Designing a nanobody against a VanZ-like protein

The binder covers a largely helical surface on a VanZ-like domain-containing protein from Weeksellaceae. Several helices and neighbouring loops present tyrosines and aliphatic side chains, interspersed with positively charged lysines and arginines.

Target sequence: MVKKYHHIVKIVMPIYWALLTYVLFKPVGEHKDYWFLFQGIDKVVHFSMFFVLGFLFRWAYPKASVYAYYFILVAYAILTEIFQQVMALGRSAEWLDLLADTIGLVLAYYVYTKVLLLFARK

Starting nanobody (VHH): QVQLVESGGGLVQAGGSLRLSCAASGFTISEYDTAWFRRAPGKEREFVAAIIALGGDTFYTDSVKGRFTISRDHAKNTVSLQMNSLRPEDTAVYYCATGRFGDEEAYWGQGTRVTVSA

Co-folded model of the target and the binder:
Amino acid sequence: MVKKYHHIVKIVMPIYWALLTYVLFKPVGEHKDYWFLFQGIDKVVHFSMFFVLGFLFRWAYPKASVYAYYFILVAYAILTEIFQQVMALGRSAEWLDLLADTIGLVLAYYVYTKVLLLFARK
Amino acid sequence: QVQLVESGGGLVQAGGSLRLSCAASGFTISEYDTAWFRRAPGKEREFVAAIIALGGDTFYTDSVKGRFTISRDHAKNTVSLQMNSLRPEDTAVYYCATGRFGDEEAYWGQGTRVTVSA
């Protein structure tokens, strides 16, 4: 099952990464009042987007070491925060955004490992 | 060439101990998650224990908690499974596997047989 879908994930991963980059550099738009819009939601969004990125990265590139995983994805997180501030897109670089991104990547690493252990048991 | 070799299996009486070792060549084992699985005769392969590359956290199946300890040795490029208080139900072929799951069959060792006599 994991091996069967690996080919699809290798295609989806770069597409997701490109869409994530677009979303991170998209100027801040008008907000609507929804029940899920609350204080700190931007941290939840950062966590969620980077969780998905980390999970897909591990699935697409299973031969990557733990060092490759963190150097590549944390470097990406740092660079996108810097560019958000430099480009003045209505967003500011925040160390809390970077923290949320990193927590998402760490959790994705562990969750993917548990998923693999579940499938390898069969 | 990437290779995993299990060792340390054998025959032991119930209540005894064995230490299994998984030696890696062609890559650094501590950079990847590693897990032990076992297959008893006529049964499906089951998860035993895992050690996560990040932080070295460990996970165990319920039937071995408190009896088995997974650990790694960076200098020897090995992951070990200390098996204490062995029971006849622990009789199986034990396999190590890494988190390099692009080809599960290529990343498994050959297995080491553990037999626990009553």

Every structure and outcome here comes from a model that predicts structures, and none from a binding experiment. Residues are numbered sequentially along each chain, not by an antibody scheme, and CDR1, CDR2 and CDR3 are the nanobody's variable loops. Each mutant is made from, and compared with, the current lead, meaning the best design so far. All substitutions are in the binder.

1. Q: What does E31→V, which trades an acidic CDR1 side chain for a branched hydrophobic one, do?
A: The modelled interaction gets weaker, so E31 stays. Valine preserves the backbone hydrogen bond with target V66 and the packing against Y67, and adds contact with S65. Elsewhere, binder E104 gains a salt bridge to target K3, while binder F59 loses contact with target K114. These mixed changes do not clearly explain the decline.

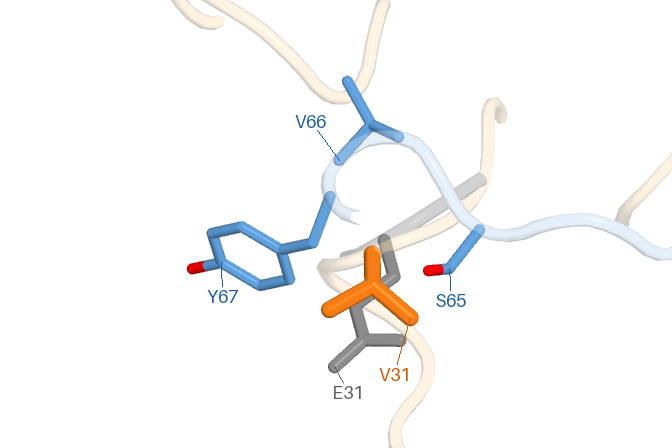
E31→V beside target S65, V66 and Y67, with the old side chain gray, the new one orange and target residues blue, as in all close-ups. In every panel, a dashed line is a polar contact in that particular model; only those that persist from model to model count as bonds in the text.

2. Q: How does G99→N, adding a polar side chain in CDR3, fare?
A: Predicted binding is about the same, and G99 is retained. Glycine only grazes target R58 and L116, whereas asparagine hydrogen-bonds to the backbone of target P62. Binder L54 also picks up target V66, and binder D103 meets target K3. A new hydrogen bond may do little more than repay the cost of taking polar groups out of water.

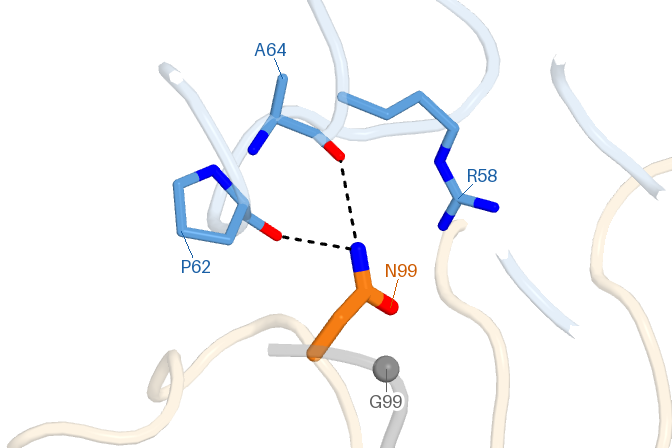
G99→N with target R58, P62 and A64.

3. Q: What follows when D57→P puts a rigid proline into CDR2?
A: The model sees little difference, so the current lead stands. Proline still rests against target Y110 but cannot make the aspartate's hydrogen bond to it. Nearby, binder L54 loses its backbone hydrogen bond to Y110 and shifts from target Y70 to V66 and Y67. The new packing may offset the losses.

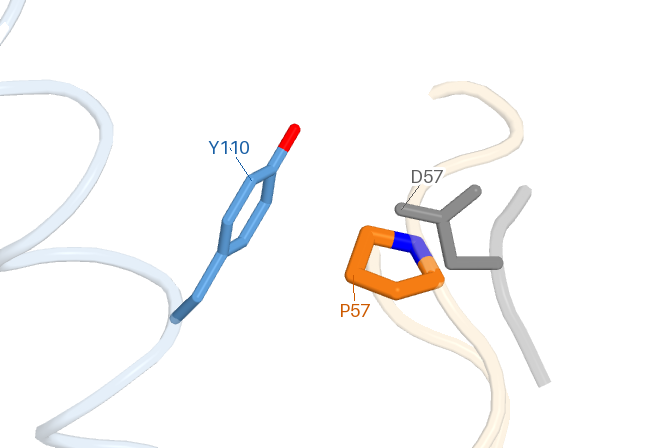
D57→P next to target Y110.

4. Q: Does G102→A, a single added methyl group in CDR3, matter?
A: This mutant is a better predicted binder and becomes the current lead. Glycine has no consistent contact, and alanine only brushes target K3 and P62. Its neighbours gain more: binder D103 settles against target P62, and binder E104 forms a salt bridge with target K63. Alanine allows fewer backbone shapes than glycine, so it may hold the loop in a useful position.

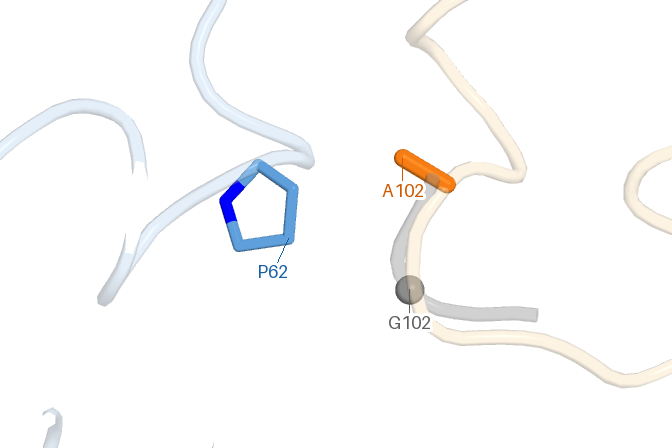
G102→A near target P62.

5. Q: With A102 in place, what is the effect of L54→Y in CDR2?
A: The mutant is far less likely to bind, by the model, and is dropped. Leucine lies against target Y70, but with tyrosine the model finds no reliable placement for the binder. There are no new contacts to interpret, though a larger, flatter side chain may not fit the available space.

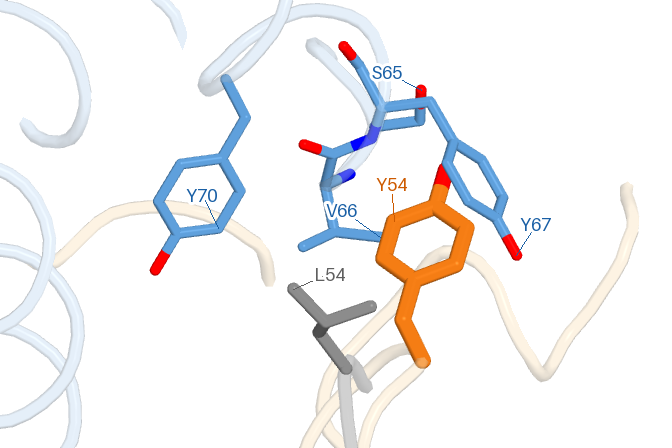
L54→Y laid onto the earlier design's pose, with target S65, V66, Y67 and Y70.

6. Q: How does I52→L, swapping one isomer for another in CDR2, turn out?
A: It gives a poorer predicted binder, so I52 remains. Isoleucine touches target Y109, Y110 and T113, while leucine keeps Y110 and T113 but loses Y109. The side chains match in size and are similarly hydrophobic, which suggests that isoleucine's branch near the backbone fits this helix better.

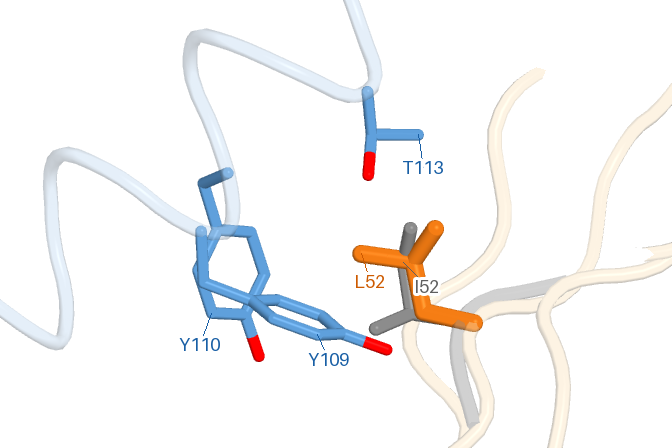
I52→L against target Y109, Y110 and T113.

7. Q: What happens when E105→D shortens an acidic side chain in CDR3?
A: The modelled interaction holds roughly steady, and E105 is kept. Glutamate makes only glancing contact with target K3, whereas aspartate forms a salt bridge with it. Water competes for charged groups, which may be why the new pairing brings no clear benefit.

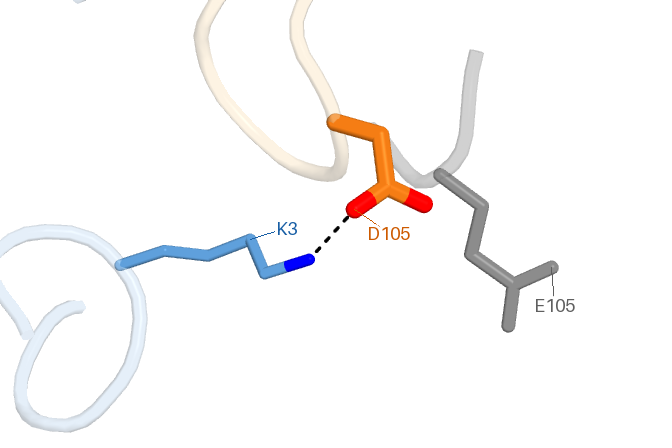
E105→D beside target K3.

8. Q: What comes of F59→I, replacing a CDR2 aromatic ring with a smaller aliphatic group?
A: The modelled interaction gets stronger, and the current lead now carries I59 as well as A102. Phenylalanine contacts target Y110 and K114, while isoleucine keeps only K114. However, binder L54 now nestles against target Y109 and Y110, and binder Y32 reaches target A64. A close approach between the positive charges of binder R100 and target K63 disappears, as does the packing of binder D33 against target Y109. Removing the ring may let the surrounding interface seat better.

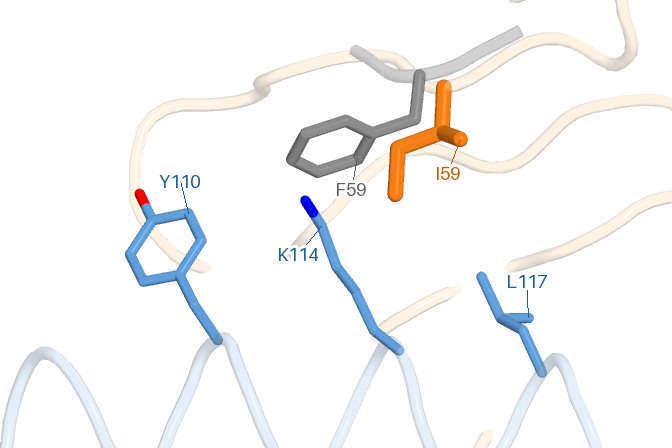
F59→I with target Y110, K114 and L117.

9. Q: How does the model respond to A102→Y, a much larger residue in CDR3?
A: It makes binding less likely, by the model, so A102 stays. In the current lead, alanine sits against target V2 and L116. Tyrosine keeps these and adds target K3 and A120, but binder D103 loses contact with target P62. The ring may disturb the loop arrangement that alanine supports, despite touching more of the target.

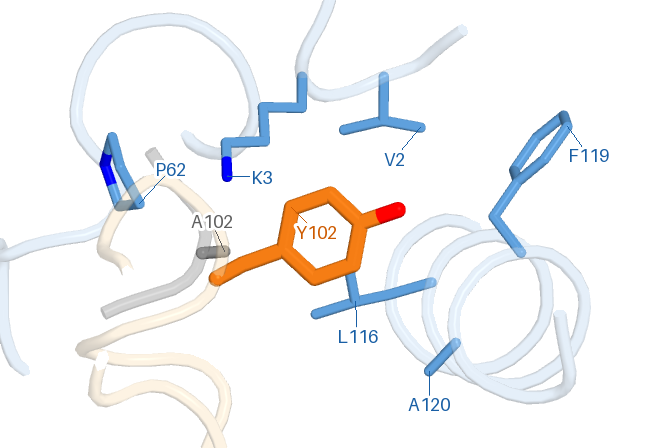
A102→Y among target V2, K3, P62, L116, F119 and A120.

10. Q: What does A53→F, adding a phenyl ring in CDR2, bring?
A: The result is a far poorer predicted binder, and A53 is retained. Alanine's methyl group tucks against target V66, while the phenylalanine mutant has no dependable modelled arrangement. Lack of room for the ring is a plausible cause.

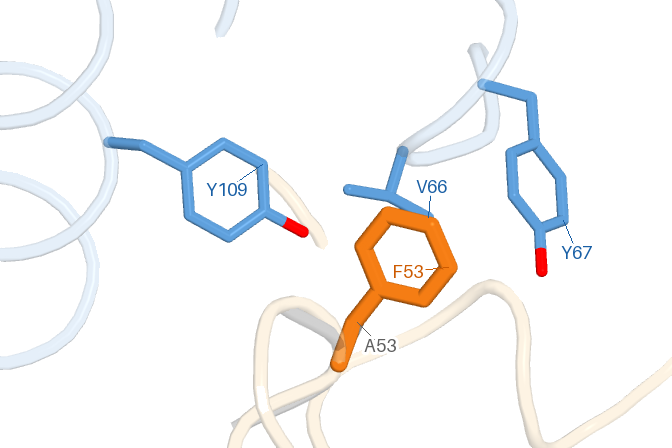
A53→F laid onto the earlier design's pose, with target V66, Y67 and Y109.

11. Q: What if D33→G removes an acidic side chain from CDR1?
A: The modelled interaction gets much weaker, leaving the current lead unchanged. Aspartate forms a salt bridge with target R58, and both hydrogen-bonds to and rests against target T113. Glycine has no side chain for these roles, and the model cannot place the mutant with confidence. This suggests that D33 is a polar anchor, although added flexibility could also contribute.

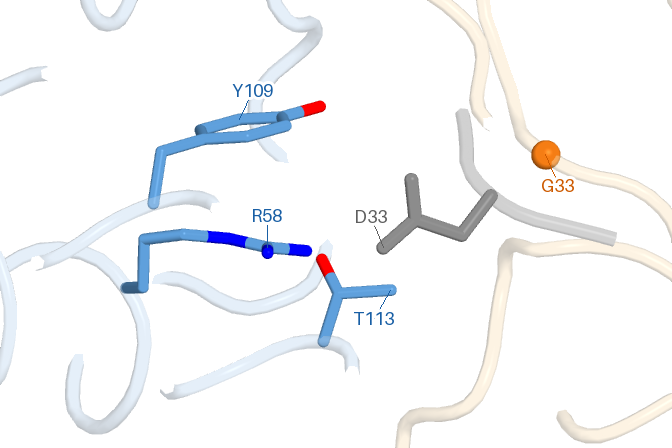
D33→G with target R58, Y109 and T113.

12. Q: How does E105→Y, exchanging a CDR3 charge for an aromatic ring, compare?
A: By the model, this mutant is much less likely to bind, and it is set aside. Glutamate lies against target K3 in the current lead, whereas tyrosine merely skims target H6 and K63. Binder L54 gains target V106, but binder Y32 loses packing with target K63, and binder F37 loses target L117 and R121. Since aspartate is tolerated here, a negative charge near K3 may help position the binder.

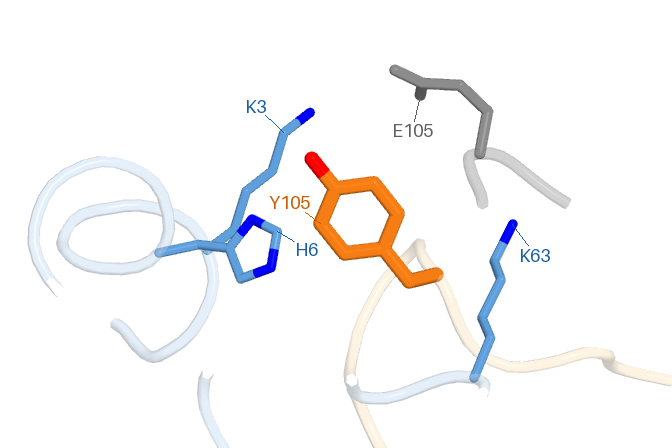
E105→Y with target K3, H6 and K63, the old binder laid onto the new pose.

13. Q: What results from D33→H, which puts a polar ring in CDR1?
A: Predicted binding falls sharply, so D33 stays. No trustworthy arrangement emerges to compare with aspartate's bonds to target R58 and T113. Histidine can form hydrogen bonds, but it is bulkier and lacks the negative charge, so polarity alone appears insufficient.

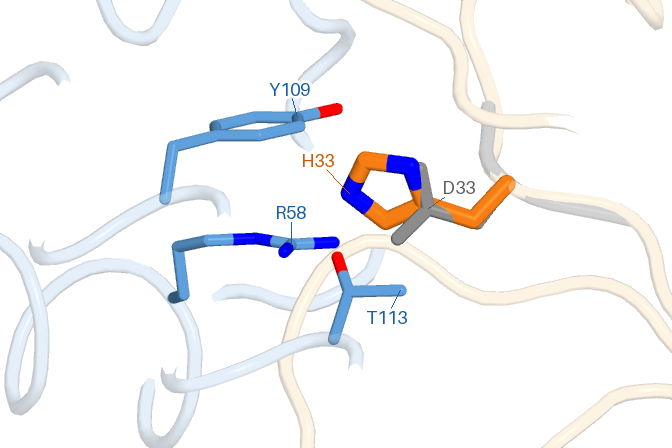
D33→H laid onto the earlier design's pose, with target R58, Y109 and T113.

14. Q: Where does R100→D, a charge reversal in CDR3, leave the design?
A: It is a poorer predicted binder, and R100 is kept. Arginine lies alongside target K63, while aspartate instead meets target P62 and L116 and hydrogen-bonds to Y112. Binder A53, L54 and I59 gain contacts, but binder Y32 loses packing with target K63 and A64, and binder F37 loses target L117. An acid might seem suited to this basic surface, yet the rearrangement apparently costs more than it returns.

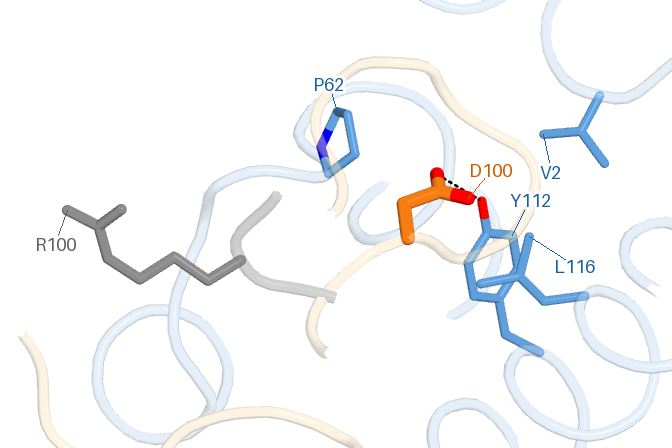
R100→D with target V2, P62, Y112 and L116, the old binder laid onto the new pose.

15. Q: What is the outcome of D33→W, placing the largest side chain in CDR1?
A: The modelled interaction becomes far weaker, and the substitution is discarded. Tryptophan cannot reproduce the salt bridge to target R58, and the binder's position becomes uncertain. With tiny, polar and large replacements all faring badly, the simplest inference is that the site favors aspartate's short, negatively charged side chain.

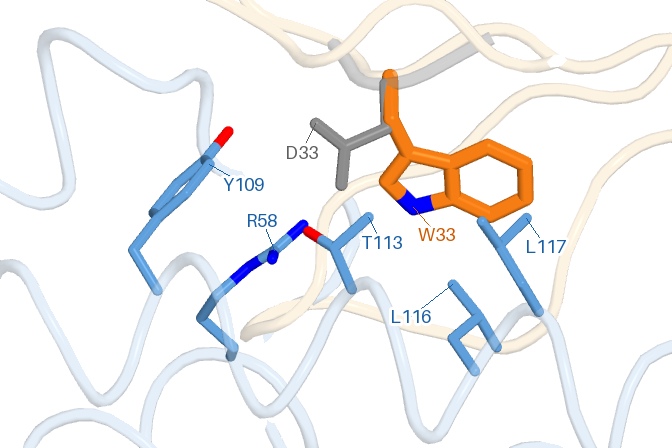
D33→W laid onto the earlier design's pose, with target R58, Y109, T113, L116 and L117.

16. Q: How does L54→F, a hydrophobic ring in CDR2, perform?
A: This mutant is a much poorer predicted binder, so L54 remains. Leucine fits against target Y70, Y109 and Y110, with its backbone hydrogen-bonded to Y110. Phenylalanine keeps only Y70 and picks up target V66. The hydrogen bond from binder D57 to target Y110 also goes, along with some packing by binder F37 and D103. Taken with L54→Y, this points to the ring's bulk or shape as the problem, more than tyrosine's hydroxyl.

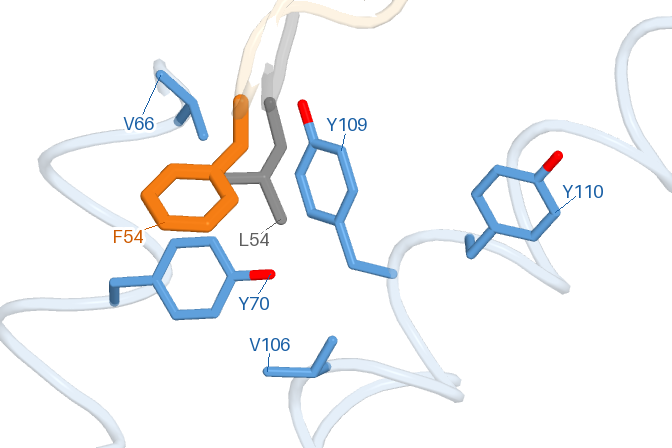
L54→F among target V66, Y70, V106, Y109 and Y110.

17. Q: What changes with Y32→H, a smaller aromatic residue in CDR1?
A: Binding becomes far less likely, by the model, and Y32 is retained. Tyrosine lies along target K63, A64 and S65 and hydrogen-bonds to the K63 backbone. Histidine keeps only S65, and binder Y107 also loses target A120. The shorter side chain probably cannot span this target loop to reach the same backbone partner.

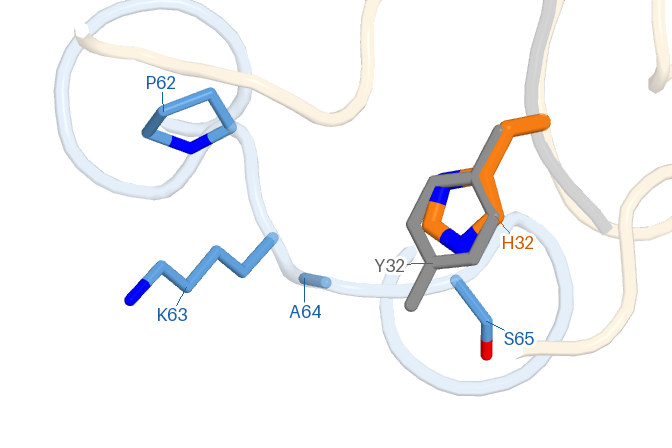
Y32→H beside target P62, K63, A64 and S65.

The best design overall carries G102→A and F59→I. It is a far better predicted binder than the starting nanobody, although the model is only moderately confident in its interface.

Final sequence: QVQLVESGGGLVQAGGSLRLSCAASGFTISEYDTAWFRRAPGKEREFVAAIIALGGDTIYTDSVKGRFTISRDHAKNTVSLQMNSLRPEDTAVYYCATGRFADEEAYWGQGTRVTVSA

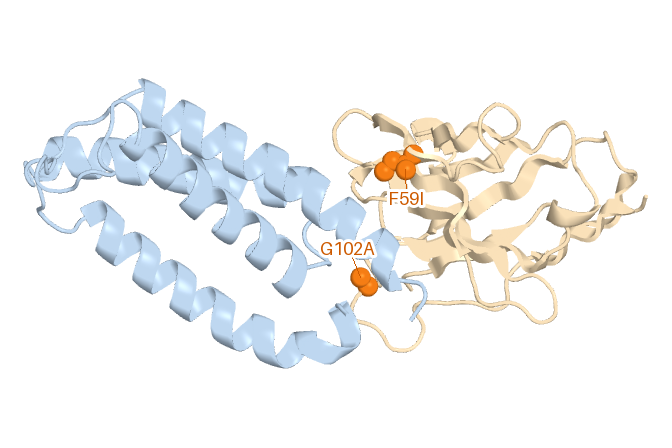
The whole final complex, with the target pale blue, the binder pale orange and the substituted side chains I59 and A102 as orange spheres.

What, then, does this target want from a binder? In CDR1, the predictions favor an aspartate at binder position 33 to engage target R58 and T113, and a tyrosine at 32 to follow the target loop from K63 to S65. Glutamate is preferred to valine at 31, for reasons the contacts leave unclear.

In CDR2, they favor compact aliphatic side chains against the tyrosine-rich helices: binder I52 and L54 at target Y109 and Y110, binder A53 at target V66, and binder I59 at target K114. Binder framework residues F37, F47 and W108 cover the area around target L117 and A120, though no mutant tests them.

In CDR3, the predictions favor alanine over glycine or tyrosine at 102, either acidic residue at 105 near target K3, and arginine over aspartate at 100. They argue against removing the charge at 33, shortening tyrosine to histidine at 32, and placing aromatic rings at 53, 54, 59, 102 or 105. On this surface, the model favors side chains that fit and leave their neighbours well placed over those that simply add bulk.